# Mutations in a minibinder against a DUF5689 domain-containing protein

The target is a DUF5689 domain-containing protein from Nonlabens.

Target sequence: MKNKLLKNTVYSLLALFLFSVASCDGDDDLPSGPSIVVNSFCYGPDAASSFFSVEAYNNRVVESGVNIYNTKAIIVDNGITEVNGELTGVGILVSVDLFGNRNQNFQSGNYIIGDTELVGDVVVSYFIDYDSSLMNNTGIIIESGNVMVTPYSSGYAIEIDGIDANGDRFHGIYLGEVSELN

Starting binder sequence: SMPTLDENLAMLQEYLGEEMGARVMLRIMREFHSENPGAMADPDYDERLTAFAAERVEEIREALDAQ

Folding the sequences together gives this model.
């Protein structure tokens, strides 16, 4: 090995390069990782569909079991806005139910997508045609994968990468503020 | 003392900018979790993650300072 400093420099440049080259077409010819387009999510067959997230909201953290704390996040596109404490409009909505071991919103960590509600779990579904005027909206459940949560200035980085109930990849990253809903 | 996850993120963002700093931190966290599956359920998870991130951020800072 030449030396540690050269190896670390190459690693840093590769990480920066990877963040500048990714696309949403679902092609695996490039190294796996988050989308380089901030606030962009890819879904559907071959991950060929996409949307741009514009806001995120949360309910205040609640204790859902003995030493299990739930933070529900809702990520939306520009078709959905908050009006008088309610989400209104027609658009794309992502529901993310995080289960941590601390009484705090958005405990940093990697959560495993599934249908259990234990520490380190997350339950995720998304709605490509959410309509606030309908009594019922049918979502698409994400069955496996992970959600990674990290602090980001005064908000959060929320990265989702999973396989939905149709066998299609759903992945992307929200970087921004998260506002308490009502 | 060892920097917190927030302090390491701030350092990355100082060097790389707000968006790219956050993306690099997410990459670091992905590396940790690929080597340590299911770690979030462990009692020492926060300490282990923070230490891993601090070491990686220091390596990146040193590489950038040497250029």
């Amino acid at each position: 090995m030449k030396n540690k400093l050269l190896k670390n420099t190459v690693y840093s440049l590769l990480a920066l390069f990877l963040f500048s080259v990714a696309s949403c077409d679902g092609d695996d010819d490039l190294p796996s990782g988050p989308s380089i387009v901030v606030n962009s999510f890819c879904y559907g067959p071959d991950a060929a569909s996409s949307f741009f997230s514009v806001e995120a909201y949360n309910n205040r953290v609640v204790e859902s079991g003995v030493n299990i704390y739930n933070t529900k996040a809702i990520i939306v596109d520009n078709g959905i806005t908050e009006v008088n404490g309610e989400l209104t409009g027609v658009g794309i909505l992502v529901s993310v139910d995080l289960f941590g071991n601390r009484n705090q919103n958005f405990q940093s960590g990697n959560y495993i997508i599934g249908d259990t509600e234990l520490v380190g779990d997350v339950v995720v579904s998304y709605f490509i045609d959410y309509d606030s005027s309908l009594m019922n909206n049918t979502g698409i459940i994400i069955e496996s994968g992970n959600v990674m949560v990290t602090p980001y200035s005064s908000g959060y980085a929320i990265e989702i990468d999973g396989i939905d109930a149709n066998g299609d990849r759903f992945h992307g990253i929200y970087l921004g503020e998260v506002s308490e809903l009502n | 003392s060892m920097p917190t996850l927030d302090e390491n993120l701030a350092m990355l963002q100082e060097y790389l900018g707000e968006e790219m700093g956050a993306r690099v931190m997410l990459r670091i966290m992905r590396e940790f979790h690929s080597e340590n599956p299911g770690a979030m359920a462990d009692p020492d998870y926060d300490e282990r993650l923070t230490a891993f991130a601090a070491e990686r951020v220091e390596e990146i800072r040193e590489a950038l300072d040497a250029q």

All structures and effects on binding described here are computed predictions rather than measurements.

## Trial 1: Ala22 to Ile

The Ala22 to Ile variant's predicted affinity rises above that of the starting design. In the binder's second helix, Ala22 rests against target Tyr152, whereas Ile reaches target Ala157 and Leu175, a hydrophobic patch that plausibly suits the larger side chain. The binder also repositions, bringing its Leu26, Arg30 and Met40 into contact with target Glu159, Met148 and Asn101, respectively, while its Leu9 leaves target Pro151. The mutation is carried forward.

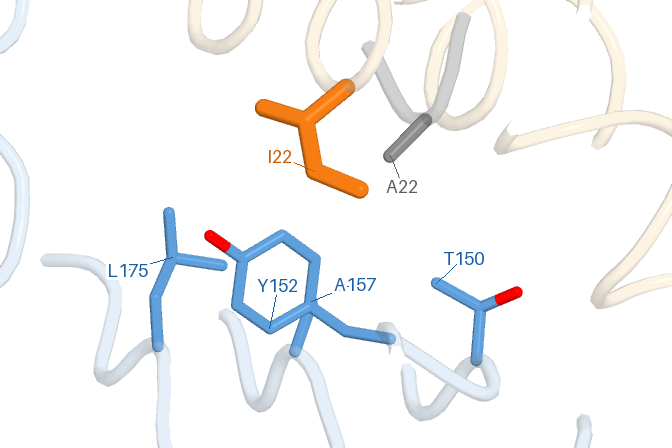
Binder Ala22 (gray) to Ile (orange), with target Thr150, Tyr152, Ala157 and Leu175 in blue. Each close-up shows one of several predicted models, with close polar atoms joined by dashes; the discussion ignores those that don't recur across predictions.

## Trial 2: Arg23 to Leu

Here Arg23 to Leu keeps predicted binding steady. Arg23, in the binder's second helix, only grazes target Val37, and Leu makes similarly faint contact with target Val38 and Ile173. Neither side chain seems to contribute much in this arrangement, and Arg23 stays.

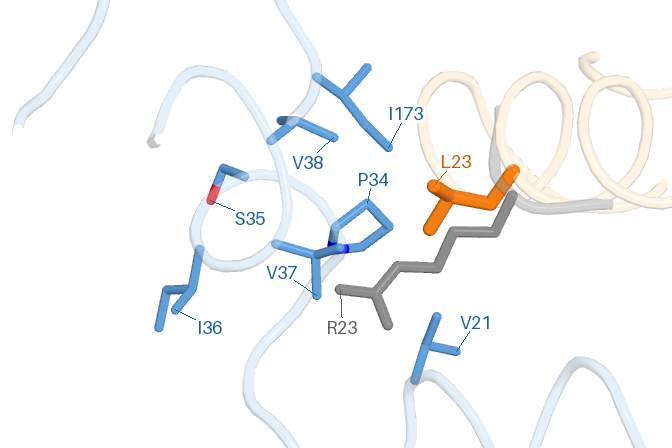
Binder Arg23 to Leu, with target Val37, Val38 and Ile173.

## Trial 3: Arg23 to Gln

Taken on its own, Arg23 to Gln is predicted to be binding-neutral. A glancing contact with target Val37 gives way to one with target Ile173, and binder Ala63 meets target Val10. As with Leu, the positive charge appears dispensable in this background. The best design so far is unchanged.

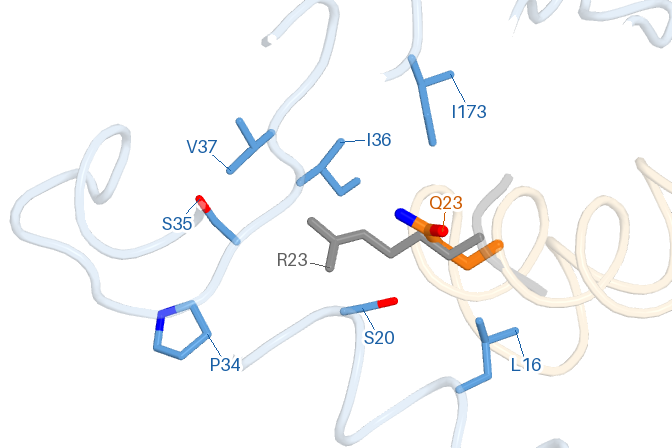
Binder Arg23 to Gln, with target Ile36, Val37 and Ile173.

## Trial 4: Glu19 to Gln

The Glu19 to Gln variant's affinity is expected to stay level with that of the best design so far. At this position in the binder's second helix, both side chains lie against target Val38. They are similar in shape, so the contact probably does not depend on charge. Glu19 is retained.

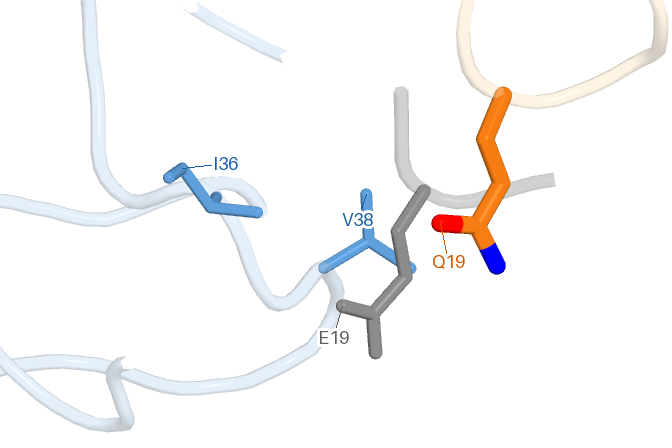
Binder Glu19 to Gln, with target Ile36 and Val38.

## Trial 5: Asp6 to Glu

Here Asp6 to Glu leaves computed binding about the same. Asp6, in the binder's first helix, forms a hydrogen bond with the backbone of target Ser153, while the longer Glu leans on target Pro151. One modest interaction may compensate for the other, and the mutation is not adopted.

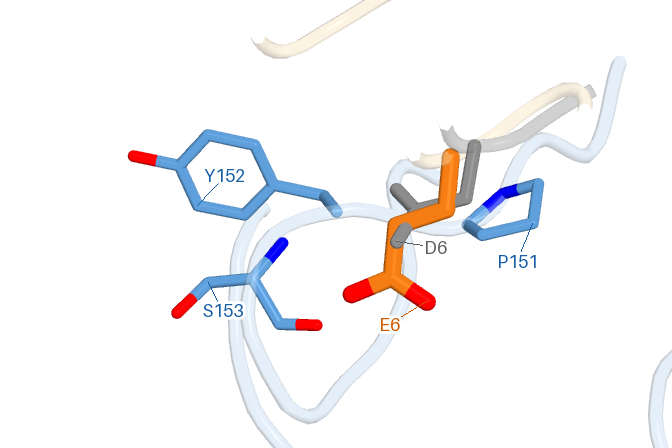
Binder Asp6 to Glu, with target Pro151, Tyr152 and Ser153.

## Trial 6: Met20 to Phe

Taken on its own, Met20 to Phe appears binding-neutral in the prediction. Met20, in the binder's second helix, has no consistent partner, whereas Phe meets target Leu14 and Phe17 as the binder moves. Binder Arg23 gains contacts with target Phe17 and Ser35, and binder Ile60 with target Val10, but the hydrogen bond between the binder's Met40 backbone and target Asn101 disappears. The gains and the loss may cancel, and Met20 stays.

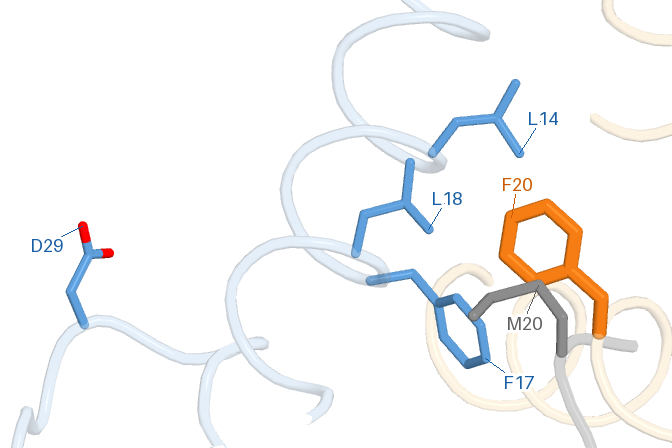
Binder Met20 to Phe, with target Leu14, Phe17 and Leu18.

## Trial 7: Leu64 to Ala

The Leu64 to Ala variant's modelled affinity roughly matches that of the best design so far. The binder's placement changes, but neither residue at this site in its third helix engages the target consistently, which probably explains why shortening the side chain is tolerated. Leu64 is kept.

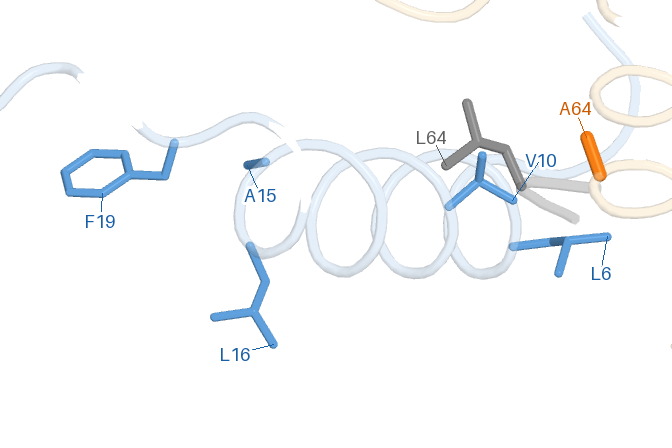
Binder Leu64 to Ala, with target Val10, Leu16 and Phe19.

## Trial 8: Leu26 to Met

Here Leu26 to Met raises predicted binding. Leu26, midway along the binder's second helix, contacts target Met148 and Glu159. Met keeps these and extends to target Ala157 and Ile173, suggesting that a flexible, unbranched side chain fits these strands more closely. The binder shifts, and its Tyr45 exchanges contact with target Gly109 for packing against target Ser108 and a hydrogen bond to that residue's backbone. Met26 joins Ile22 in the best design so far.

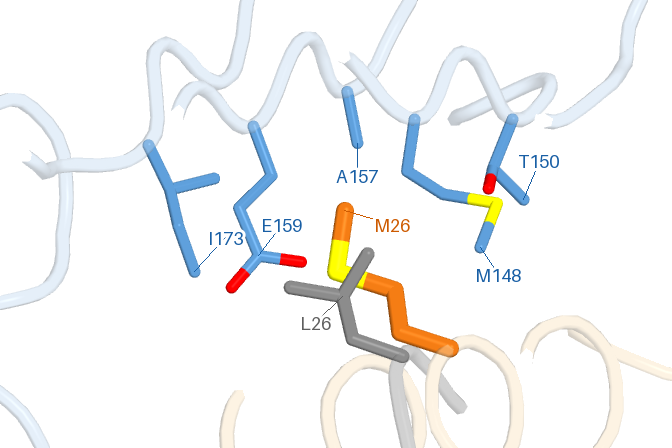
Binder Leu26 to Met, with target Met148, Ala157, Glu159 and Ile173.

## Trial 9: Arg23 to Leu

Made in the design carrying Met26, Arg23 to Leu is predicted to disfavor binding strongly. Binder Arg23 now forms a hydrogen bond with target Ser35, which Leu, resting on target Ile36, cannot replace. Although binder Ile22 gains target Tyr152, binder Leu9 loses it, binder His33 loses its hydrogen bond to target Asn110, and binder Tyr45 its packing against target Ser108. The contrast with trial 2 suggests that a neighboring mutation can make a tolerant position sensitive. Arg23 remains.

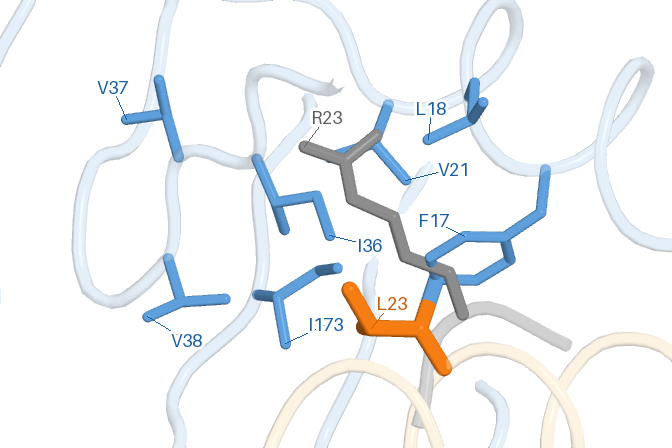
Binder Arg23 to Leu, with target Ile36, Val37 and Val38.

## Trial 10: Asp46 to Trp

The Asp46 to Trp variant's predicted affinity sinks far below that of the best design so far. Asp46, in the binder's third helix, lies against target Arg102 and forms a salt bridge with it. With Trp, the binder cannot be placed reliably, so its contacts are unknown. Loss of the charge pair and the added bulk are both plausible causes. The mutation is discarded.

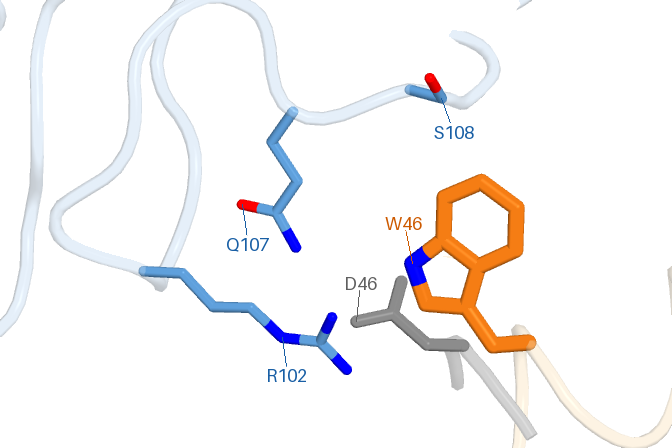
Binder Asp46 to Trp, with target Arg102, Gln107 and Ser108.

## Trial 11: Met40 to Leu

Here Met40 to Leu sharply lowers computed binding. From a binder loop, Met40 touches target Gln107, Gly109, Tyr111 and Gly120, while its backbone forms a hydrogen bond with target Asn101. Leu retains only Tyr111 and Gly120, probably because the branched side chain has less reach. Contacts elsewhere rearrange, with some gains, but binder Ile22, Met26 and Arg30 part from target Ala157, Ile173 and Met148, respectively. Met40 is retained.

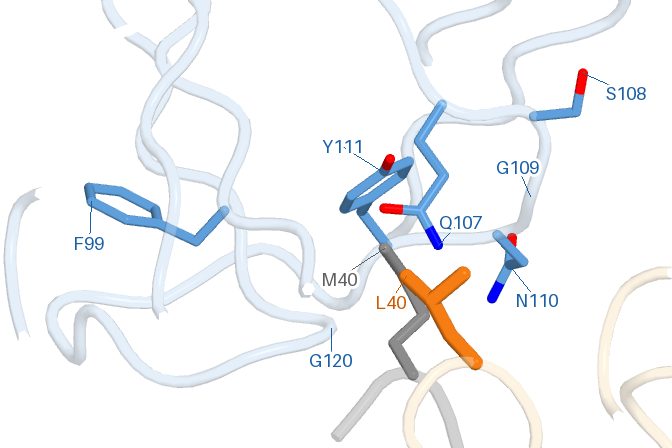
Binder Met40 to Leu, with target Gln107, Gly109, Tyr111 and Gly120.

## Trial 12: Glu18 to Lys

Taken on its own, Glu18 to Lys is expected to disfavor binding. Glu18, early in the binder's second helix, forms a hydrogen bond with target Tyr152. Lys finds no lasting partner, and binder Tyr45 loses its packing against target Ser108. The likely reason is that a carboxylate can accept a hydrogen bond from the tyrosine hydroxyl, whereas a charged amine cannot. Glu18 stays.

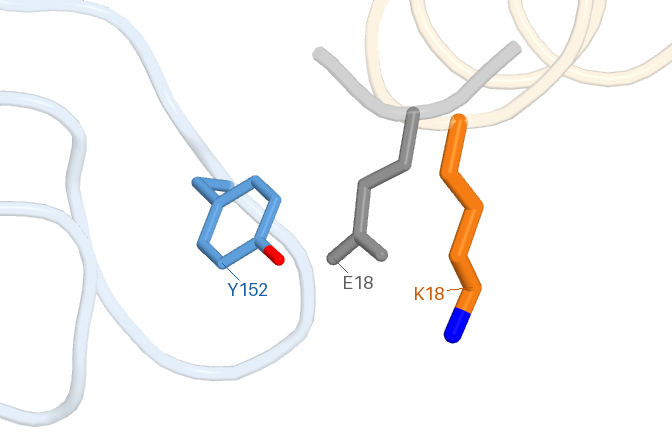
Binder Glu18 to Lys, with target Tyr152.

## Trial 13: Met26 to Tyr

The Met26 to Tyr variant's modelled affinity falls far below that of the best design so far. Binder Met26 fits among target Met148, Ala157, Glu159 and Ile173, but Tyr yields no dependable model of the complex. Since the site accommodates Leu and prefers Met, a rigid ring with a polar tip may be too bulky or poorly matched. Met26 is kept.

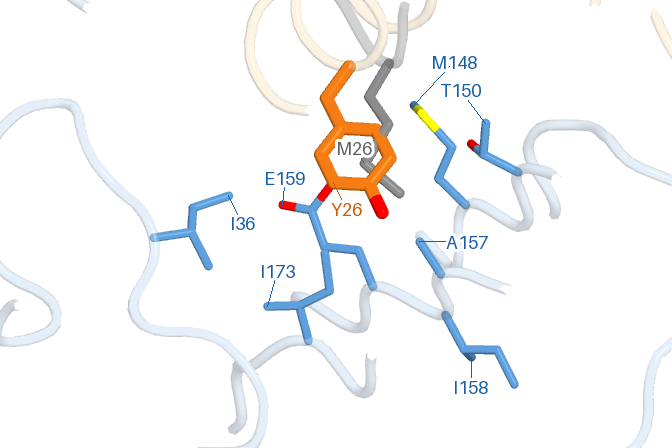
Binder Met26 to Tyr, with target Met148, Ala157, Glu159 and Ile173.

## Trial 14: His33 to Phe

Here His33 to Phe lowers predicted binding. His33, late in the binder's second helix, sits against target Gly109 and Asn110 and forms a hydrogen bond with the latter's backbone. Phe preserves the packing but has no ring nitrogen to make the bond, which may account for the decline. The binder also moves, and its Tyr45 no longer packs against target Ser108. The mutation is set aside.

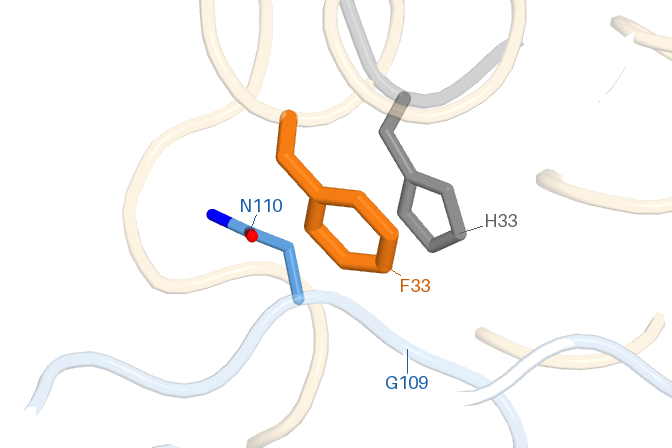
Binder His33 to Phe, with target Gly109 and Asn110.

## Trial 15: Arg30 to Ile

Taken on its own, Arg30 to Ile is predicted to weaken binding greatly. Arg30, in the binder's second helix, lies along target Met148 and forms a salt bridge with target Glu159. The Ile variant's placement is too uncertain to assign contacts, but a short, uncharged side chain cannot make that bridge, and this is a likely cause. Arg30 remains.

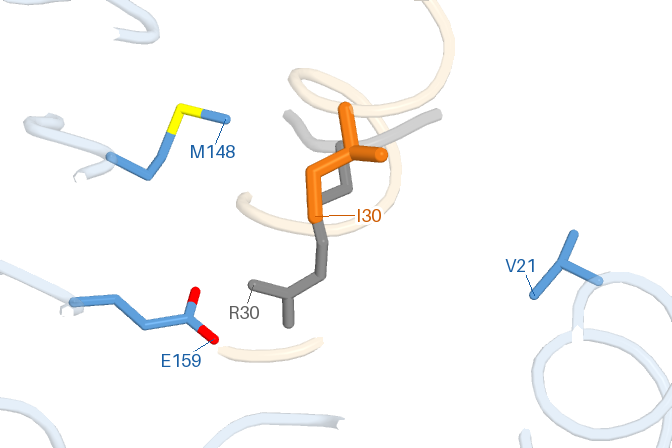
Binder Arg30 to Ile, with target Val21, Met148 and Glu159.

## Trial 16: Met29 to Val

The Met29 to Val variant's predicted affinity rises far above that of the best design so far. Met29, in the binder's second helix, contacts target Gly109, Met148 and Thr150, and Val keeps all but Thr150. As the binder resettles, its Ile22 gains target Tyr152 and its Tyr45 loses packing against target Ser108. A compact side chain may let the helix seat better, although the contacts alone do not explain so large a gain. The mutation is carried forward.

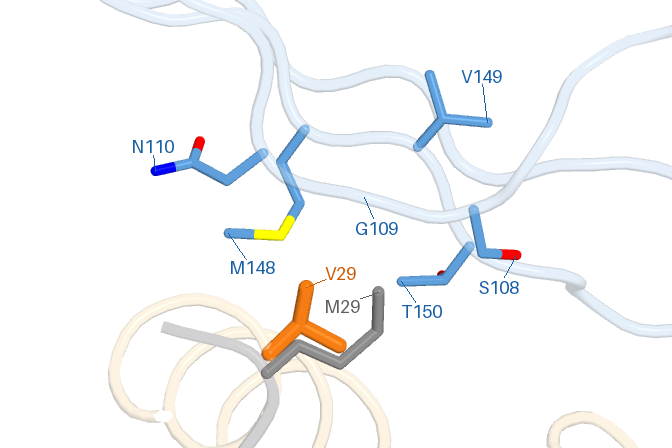
Binder Met29 to Val, with target Gly109, Met148 and Thr150.

## Trial 17: His33 to Asn

Here His33 to Asn greatly lowers computed binding. Binder His33 still rests on target Gly109 and Asn110 and bonds to the Asn110 backbone, whereas the Asn variant has no reliable position on the target. Asn can form hydrogen bonds but is shorter and lacks a ring. Together with the Phe result, this suggests that the site needs both the shape and the polarity of His, which is retained.

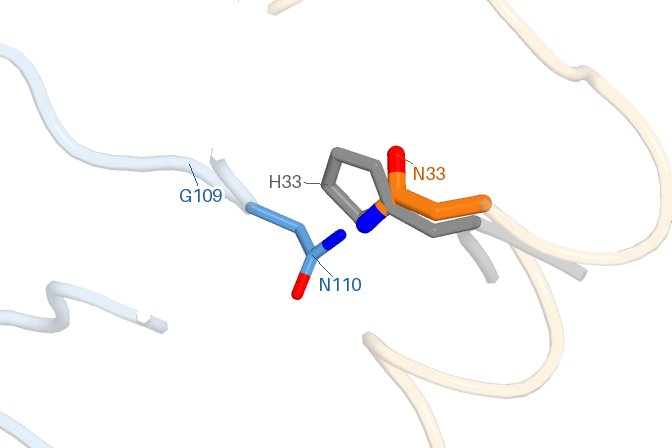
Binder His33 to Asn, with target Gly109 and Asn110.

## The resulting design and the target's preferences

The best design overall combines Ala22 to Ile, Leu26 to Met and Met29 to Val. It is predicted to bind far better than the starting design, and its interface is modelled with confidence.

Final binder sequence: SMPTLDENLAMLQEYLGEEMGIRVMMRIVREFHSENPGAMADPDYDERLTAFAAERVEEIREALDAQ

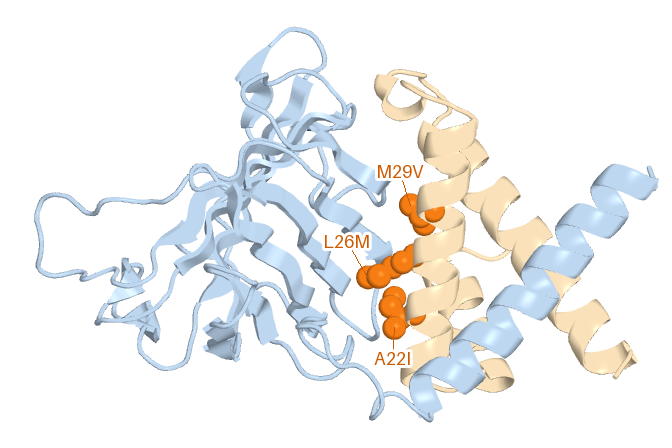
The whole final complex, with the target in pale blue, the binder in pale orange and the side chains that differ from the start as orange spheres.

The predictions favor a binder whose second helix presents carefully sized hydrophobic side chains: Ile at position 22 against target Tyr152 and Ala157, flexible Met at 26 against target Met148 and Ile173, and compact Val at 29 against target Gly109 and Met148. In the binder's loop, they favor the long Met40 beside target Tyr111 and Gly120.

Around this packing, the predictions favor specific polar partners. Binder Arg30 and Asp46 pair with the opposite charges of target Glu159 and Arg102, while binder Glu18 and His33 form hydrogen bonds with target Tyr152 and the target's Asn110 backbone. Binder positions 6, 19, 20 and 64 tolerate the substitutions tried, without predicted benefit. The changes to avoid in the binder, on this computed evidence, are a bulky ring at 26 or 46, a shorter branched residue at 30 or 40, charge reversal at 18, Phe or Asn at 33, and Leu at 23 once Met26 is in place.